Nanobody substitutions against an EFTu-like domain

The target is a translation elongation factor EFTu-like domain-containing protein from Actinoallomurus.

Target sequence: MSTHDFHFVVERVFGIAGRGTVAVGTLVSGQVTSGDTVCLHTDAGIVRVDDVWVELTGAGTDRLALLFRGLTKEDLLPGTIVRSCRD

Starting nanobody sequence: QVQLQESGGGLVQAGGSLRLSCTVSGRVFDDDLMGWFRQAAGKGREFVAAMFWDGVDTYHTDSVKGRFTISKDSAKNTMYLQMNSLKPEDTAVYYCAHNSNSDSFDVDDPSINWGQGTQVTVSS

Co-folded model of the target and the binder:
């Protein structure tokens, strides 16, 4: 369970009808495991999102894809910071 | 507009392998989405795998992860789907797809360019 110092930067986003929204980007630090809860740092504030699923992407050891089943892509833009939820 | 032509389908026994090819005519930009969908008889078209055309990022649906691999050969302007450990439930018409709108891979999105499909039949 990743809970501490997770820091991920969204670079690409696409929606898959019936499955959710995939955010692909760079893992800056920490780690995340499928089923974890994370916090999105958006213009409207911090948004807590449960049950994130983790995928590997192509080459590169620091790239991840995160699937957000209950989230649409309107608030998940390139540049969005995804972090551990702290307090 | 991009045109897509699939090949490589056929009949194979369960546990076998096939490689599908999708030859692309027209310009595909590095940030465009390319991918594979499939449609079993009597069912809707479902997502299988996607890649951004620069080849860096790929995604596979859960039911094929570990068995199918999307890839490309940039020199041939061709996308592939390597399908291993095939199961009867993989039987379907497989379509390649392109979307210059990298925000969506929804079957109802009118900006998607579709190939004509290639039949894959997996016998038990």
């Amino acid at each position: 369970m990743s809970t501490h110092d997770f820091h991920f930067v969204v670079e690409r986003v696409f929606g898959i009808a019936g499955r959710g929204t995939v955010a692909v980007g760079t893992l800056v630090s920490g780690q995340v495991t499928s089923g974890d809860t994370v916090c999105l740092h958006t213009d409207a504030g911090i948004v807590r999102v449960d049950d994130v699923w983790v995928e590997l992407t192509g080459a590169g050891t620091d790239r991840l894809a995160l699937l957000f089943r209950g989230l649409t892509k309107e608030d998940l833009l390139p540049g969005t910071i995804v972090r551990s939820c702290r307090d | 507009q991009v045109q897509l032509q699939e090949s490589g389908g056929g009949l194979v026994q369960a546990g076998g392998s096939l490689r599908l090819s999708c030859t692309v005519s027209g310009r595909v930009f590095d940030d465009d989405l390319m991918g594979w969908f499939r449609q079993a008889a009597g069912k809707g078209r479902e997502f299988v795998a996607a890649m951004f055309w620069d080849g860096v990022d790929t995604y596979h649906t859960d039911s094929v992860k570990g068995r199918f691999t999307i890839s490309k050969d940039s020199a041939k302007n061709t996308m592939y789907l390597q399908m291993n450990s095939l199961k009867p439930e993989d039987t379907a018409v497989y379509y390649c797809a392109h979307n210059s709108n990298s925000d969506s891979f929804d079957v109802d999105d009118p900006s998607i360019n579709w190939g004509q499909g290639t039949q894959v039949t997996v016998s038990s």

Every structure and every binding outcome below comes from computation, with a model judging the interface; nothing was measured. Residues are numbered sequentially along each chain.

Q: Round 1. Would the S102P variant, changed in CDR3, be preferred over the starting design for engaging the target?

A: No; neither is predicted to bind better. S102 only grazes the target's V13 and F14, and P102 does the same. With so little contact at stake before or after, a neutral result is unsurprising. The starting design remains the best design so far.

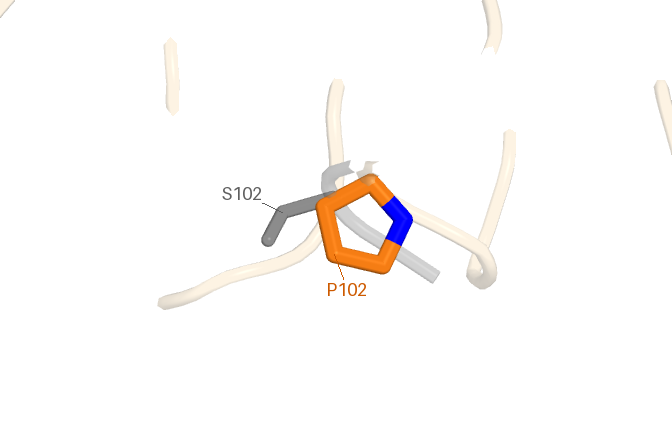
Close-up of S102P, with the old side chain in gray and the new one in orange; no target residue, which would be blue, is close enough to be drawn. The close-ups each come from a single predicted structure, whose polar contacts are dashed; some don't hold up in repeat predictions, and the text doesn't count them.

Q: Round 2. Are D54Q in CDR2 and D103F in CDR3, made together, likely to be harmful to binding?

A: No, the pair is predicted to be neutral. D54 forms a salt bridge with the target's R12, while Q54, which has no charge, merely brushes it. D103 shares a backbone-to-backbone hydrogen bond with the target's G15 and rests against its K73; F103 keeps the first contact and loses the second. Elsewhere, the binder's D57 loses its salt bridge with R12, but the binder's H60 gains hydrogen bonds to the target's E55. Gains and losses may offset each other, though the two effects can't be separated. The pair is not carried forward.

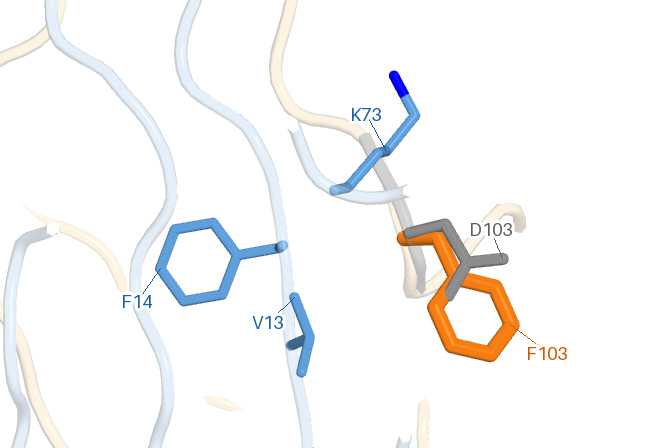
Close-up of D103F, with the target's V13, F14 and K73.

Q: Round 3. Explain how F52Y, in CDR2, changes binding to the target.

A: It boosts predicted binding. F52 lies against the target's R12 and F14, and Y52 does too. The substitution keeps the aromatic ring and adds a polar hydroxyl, but the listed contacts are the same, so they don't explain the gain. Y52 is carried forward in the new best design so far.

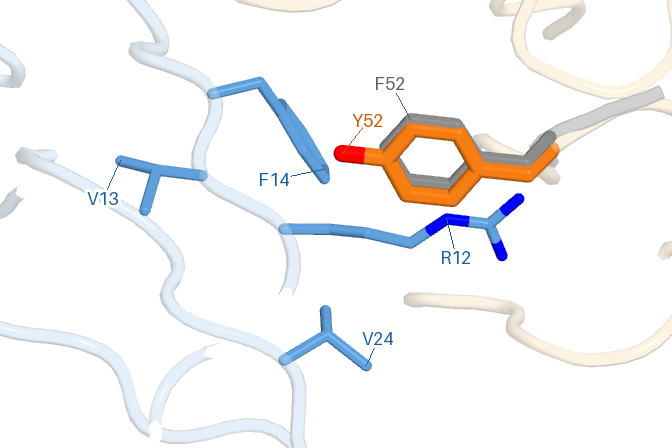
Close-up of F52Y, with the target's R12, V13, F14 and V24.

Q: Round 4. Would a variant with D30V in CDR1 and Y59S in CDR2 be preferred over the best design so far?

A: No, the best design so far is predicted to bind better, by a large margin. Y59 is in broad contact with the target's F14, I16, V22, E55 and A65. S59 is left with light touches on F14, R19, V22 and E55. Position 30 grazes the target's R12 with either side chain, although V30 gives up a negative charge near that arginine. The loss of a large aromatic side chain at 59 is a likely reason for the drop, but the pair was made together, so this isn't proven. Both substitutions are dropped.

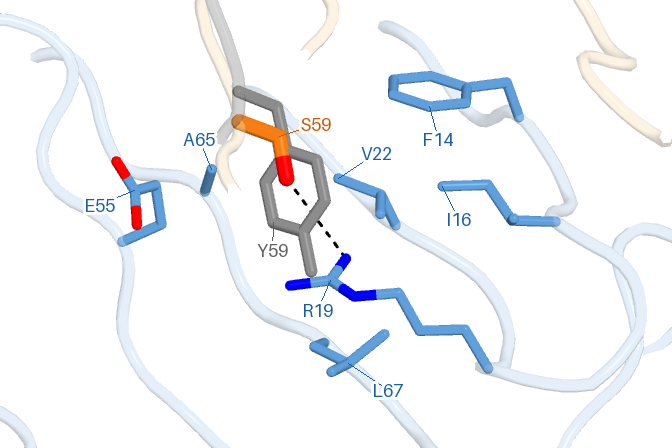
Close-up of Y59S, with the target's F14, I16, R19, V22, E55, A65 and L67.

Q: Round 5. Are D30E in CDR1 and S104N in CDR3, made together, likely to be harmful to binding?

A: No, they are predicted to be neutral. E30 keeps the negative charge of D30 and still only grazes the target's R12. N104, polar like S104, still lightly touches the target's F14 and G15. Such similar chemistry probably changes little. The binder's T61 does lose a hydrogen bond to the target's R19, with no net cost in the prediction. The best design so far stays as it was.

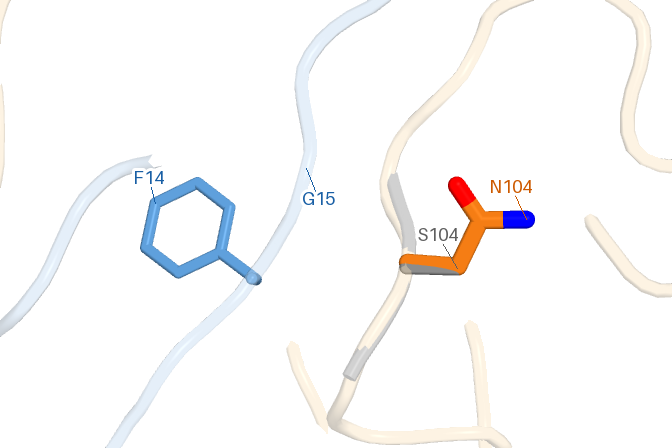
Close-up of S104N, with the target's F14 and G15.

Q: Round 6. Explain how T58F in CDR2 and N101R in CDR3, made together, change binding to the target.

A: Together they boost predicted binding. T58 has no steady contact with the target, whereas F58 lies against the target's T57 and G58, and its backbone hydrogen-bonds to T57. N101 also lacks a steady contact, and R101 comes close to the target's K73, where two positive charges should repel. The new contacts at 58 are therefore the likelier source of the gain, but the pair was not split. Both substitutions are carried forward.

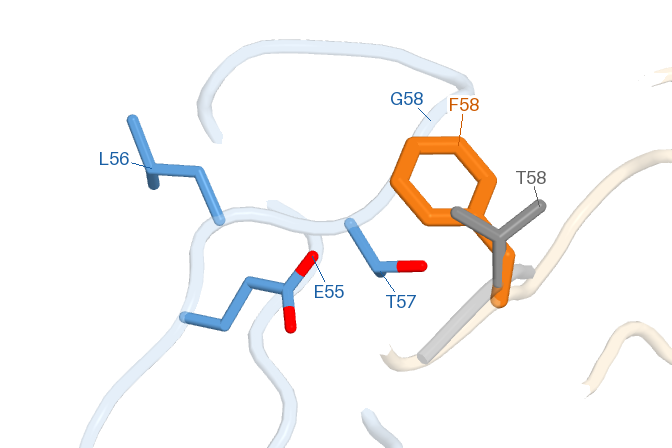
Close-up of T58F, with the target's E55, L56, T57 and G58.

Q: Round 7. Would a variant with Y59V in CDR2 and R101E in CDR3 be preferred over the best design so far?

A: No, the best design so far is predicted to bind better. Y59 now touches the target's I16, V22 and E55; V59 touches only F14 and E55. E101 removes the like-charge approach to the target's K73 but makes no steady contact of its own. The binder's K65 gains contact with the target's L56 and its D103 gains a salt bridge with K73, while F58 loses its backbone hydrogen bond to T57. The smaller, non-aromatic side chain at 59 may account for the drop, though R101E could share in it. Neither substitution is kept.

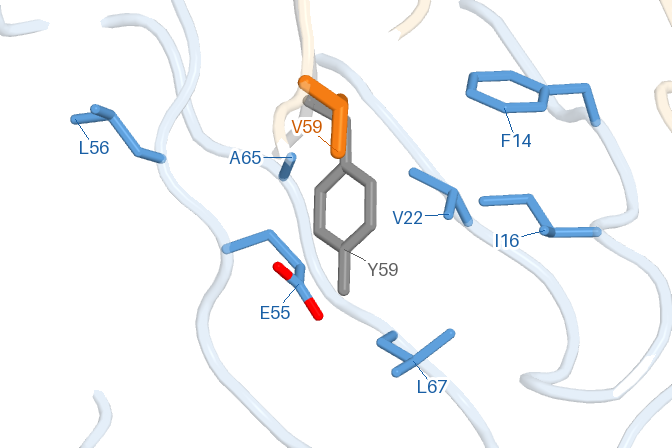
Close-up of Y59V, with the target's F14, I16, V22, E55, L56, A65 and L67.

Q: Round 8. Is F105M, in CDR3, likely to be harmful to binding?

A: No, it is predicted to be beneficial. F105 meets the target through a backbone-to-backbone hydrogen bond with G15. M105 keeps that bond and also sets its side chain against the target's F14, while the neighboring D106 of the binder gains contact with the target's I16. The added nonpolar contact probably helps. M105 is carried forward in the new best design so far.

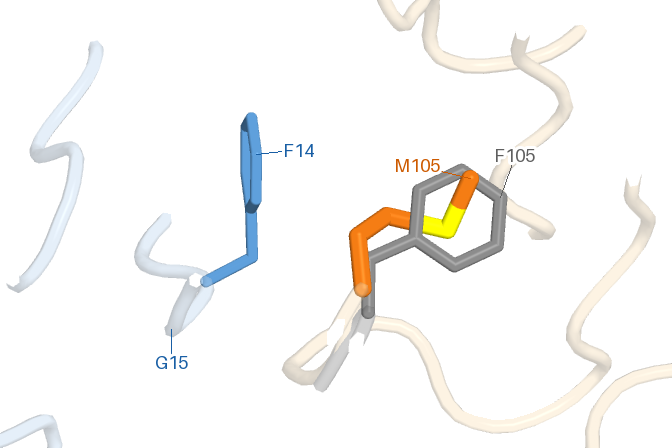
Close-up of F105M, with the target's F14 and G15.

Q: Round 9. Explain how S100P, in CDR3, changes binding to the target.

A: It leaves predicted binding about as it is. Neither S100 nor P100 has a steady contact with the target, which fits the lack of effect. The best design so far keeps S100.

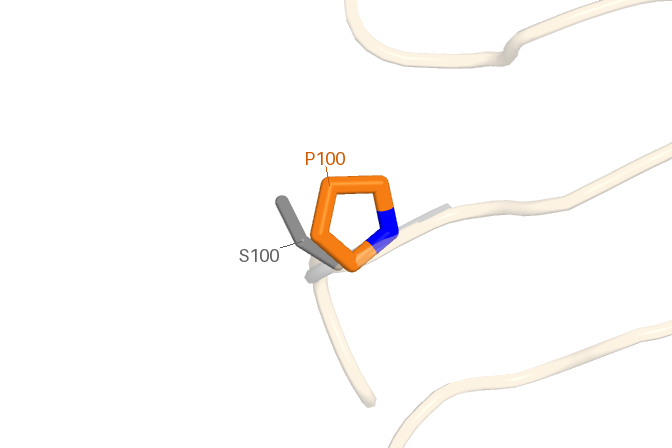
Close-up of S100P, where no target residue is close enough to be drawn.

Q: Round 10. Would the M105Q variant, changed in CDR3, be preferred over the best design so far?

A: No, the best design so far is predicted to bind better. Q105 keeps both of M105's contacts, against the target's F14 and through the backbone with G15. What disappears lies nearby: the binder's D106 loses its contact with the target's I16 and its hydrogen bond to that residue's backbone, and the binder's D62 loses contact with the target's W53. A polar side chain is probably a poorer match for F14 than a nonpolar one. M105 stays.

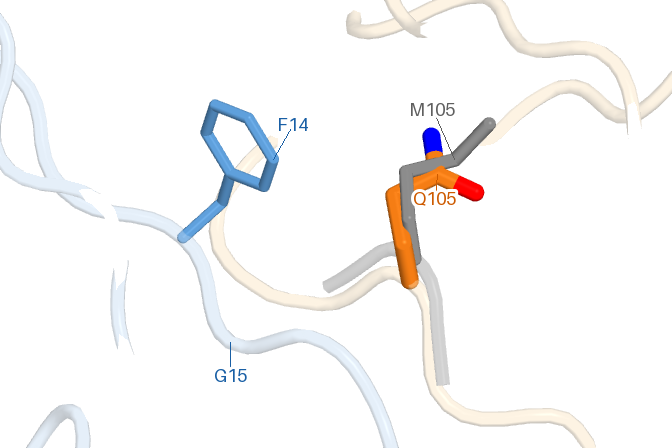
Close-up of M105Q, with the target's F14 and G15.

Q: Round 11. Is S111Y, in CDR3, likely to be harmful to binding?

A: Yes, it is predicted to be harmful. Yet neither S111 nor Y111 has a steady contact with the target, and the one listed change, R101 no longer sitting near the target's K73, should if anything relieve repulsion. The contacts don't explain this result. S111 stays.

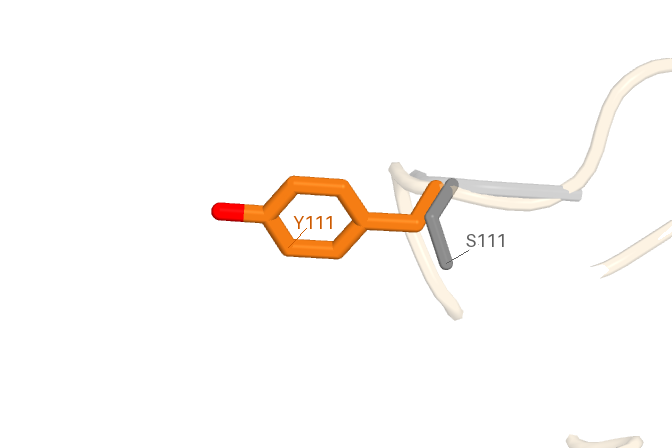
Close-up of S111Y, where no target residue is close enough to be drawn.

Q: Round 12. Explain how Y52R in CDR2 and S104G in CDR3, made together, change binding to the target.

A: They greatly erode predicted binding. Y52 lies against the target's R12 and F14, and S104 grazes F14 and G15; the model can't place either replacement reliably against the target. R52 gives up the aromatic ring and brings a positive charge toward R12, a plausible cause, but S104G may contribute. The best design so far is unchanged.

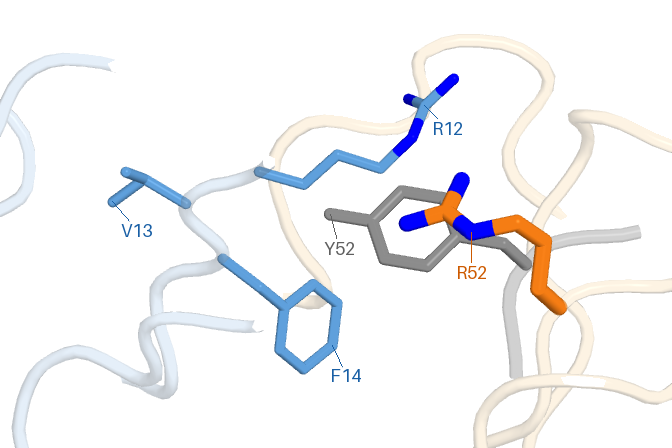
Close-up of Y52R, with the target's R12, V13 and F14.

Q: Round 13. Would a variant with F58T in CDR2 and S111Y in CDR3 be preferred over the best design so far?

A: No, the best design so far is predicted to bind better. T58 keeps the backbone hydrogen bond to the target's T57 but loses the side-chain contact with T57 and G58. Y111 again makes no steady contact. The binder's F47 also loses contact with the target's F14, and R101 moves away from K73. Since S111Y alone was already predicted to be harmful, the drop can't be pinned on F58T. Both are dropped.

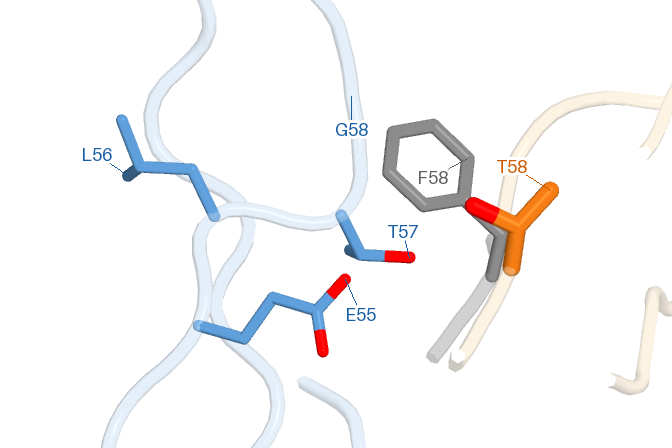
Close-up of F58T, with the target's E55, L56, T57 and G58.

Q: Round 14. Is Y52V, in CDR2, likely to be harmful to binding?

A: Yes, it is predicted to be very harmful. Y52's contacts with the target's R12 and F14 give way to a V52 that the model can't place with confidence. This substitution stands alone, so the loss belongs to position 52, probably because valine is smaller and has no aromatic ring. Y52 stays.

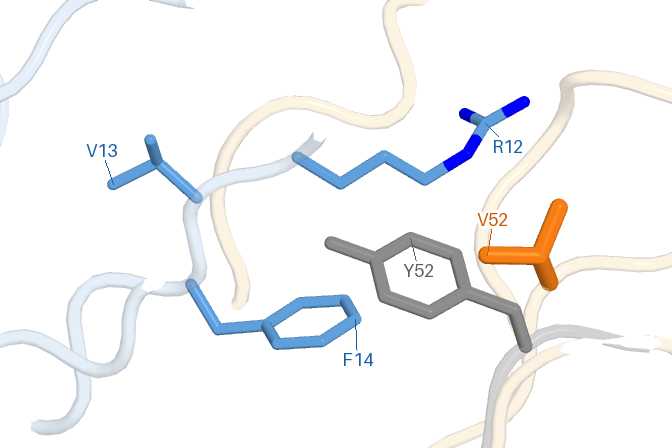
Close-up of Y52V, with the target's R12, V13 and F14.

Q: Round 15. Explain how Y59I in CDR2 and S104D in CDR3, made together, change binding to the target.

A: They greatly erode predicted binding. Y59 touches the target's I16, V22, E55, A65 and L67 and hydrogen-bonds to its R19; I59 touches F14, V24 and E55, without that bond. D104 still only grazes the target, now reaching K73 as well as F14 and G15. The binder's F47 and A50 lose contact with F14, and F58 loses its backbone hydrogen bond to T57. Losing tyrosine's ring and hydroxyl is a likely cause, though S104D can't be excluded. Neither is kept.

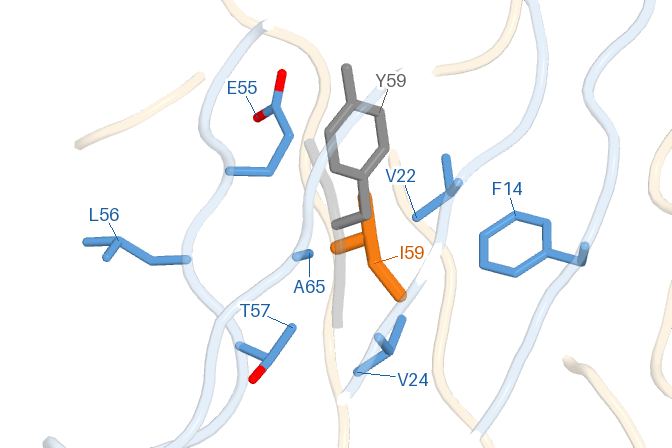
Close-up of Y59I, with the target's F14, V22, V24, E55, L56, T57 and A65.

Q: Round 16. Would the S104I variant, changed in CDR3, be preferred over the best design so far?

A: No, the best design so far is predicted to bind better. S104 lightly touches the target's F14 and G15, while I104 lies against K73. The binder's E46 gains a salt bridge with the target's R19, but T61 loses its hydrogen bond to R19, and D106 loses its contacts with I16. A bulky nonpolar side chain beside a charged lysine is probably a poor match. S104 stays.

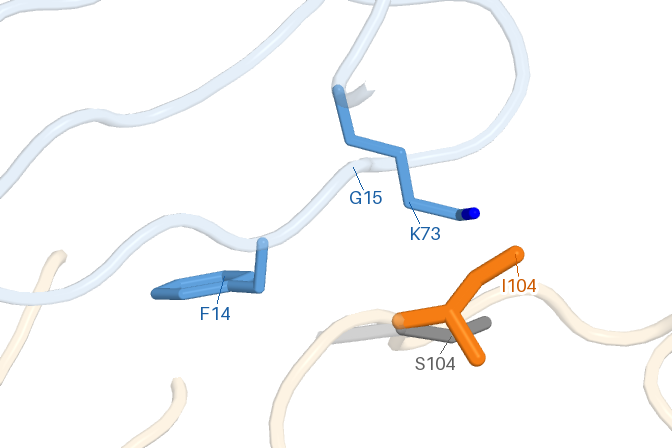
Close-up of S104I, with the target's F14, G15 and K73.

The overall best is therefore the design from round 8, which carries F52Y, T58F, N101R and F105M. It is predicted to bind far better than the starting design, with moderate confidence in its modelled interface.

Final nanobody sequence: QVQLQESGGGLVQAGGSLRLSCTVSGRVFDDDLMGWFRQAAGKGREFVAAMYWDGVDFYHTDSVKGRFTISKDSAKNTMYLQMNSLKPEDTAVYYCAHNSRSDSMDVDDPSINWGQGTQVTVSS

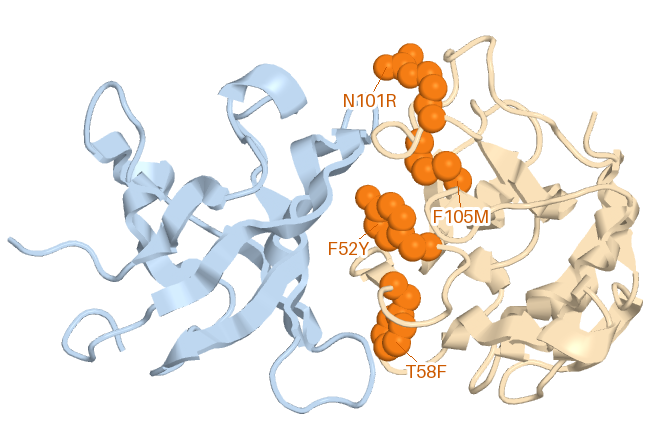
The whole final complex, with the target in pale blue, the binder in pale orange, and the side chains that differ from the start as orange spheres.

What does this target want from a binder? The predictions favor an aromatic side chain at binder position 52, against the target's R12 and F14: tyrosine does better than phenylalanine, and valine alone is very costly. They also favor keeping Y59, which spans I16, V22, E55, A65 and L67 and bonds to R19; serine, valine and isoleucine all accompany losses there, though never as lone changes. At 105, a nonpolar, flexible methionine against F14 is preferred to phenylalanine or glutamine. F58 looks useful beside T57 and G58, but it was never tested alone.

Charge matters too. The binder's D31, D54 and D57 face the target's R12, D62 faces R19 and R69, and K65 pairs with E55. Acidic side chains suit the arginines, although D54Q was tolerated alongside D103F, so no single pairing is shown to be essential. R101 sits near the target's K73, a doubtful match that came along with F58.

The predictions advise against a bulky nonpolar residue at 104 and against tyrosine at 111, the latter for reasons the contacts don't reveal. Proline at 100 or 102 appears to make little difference.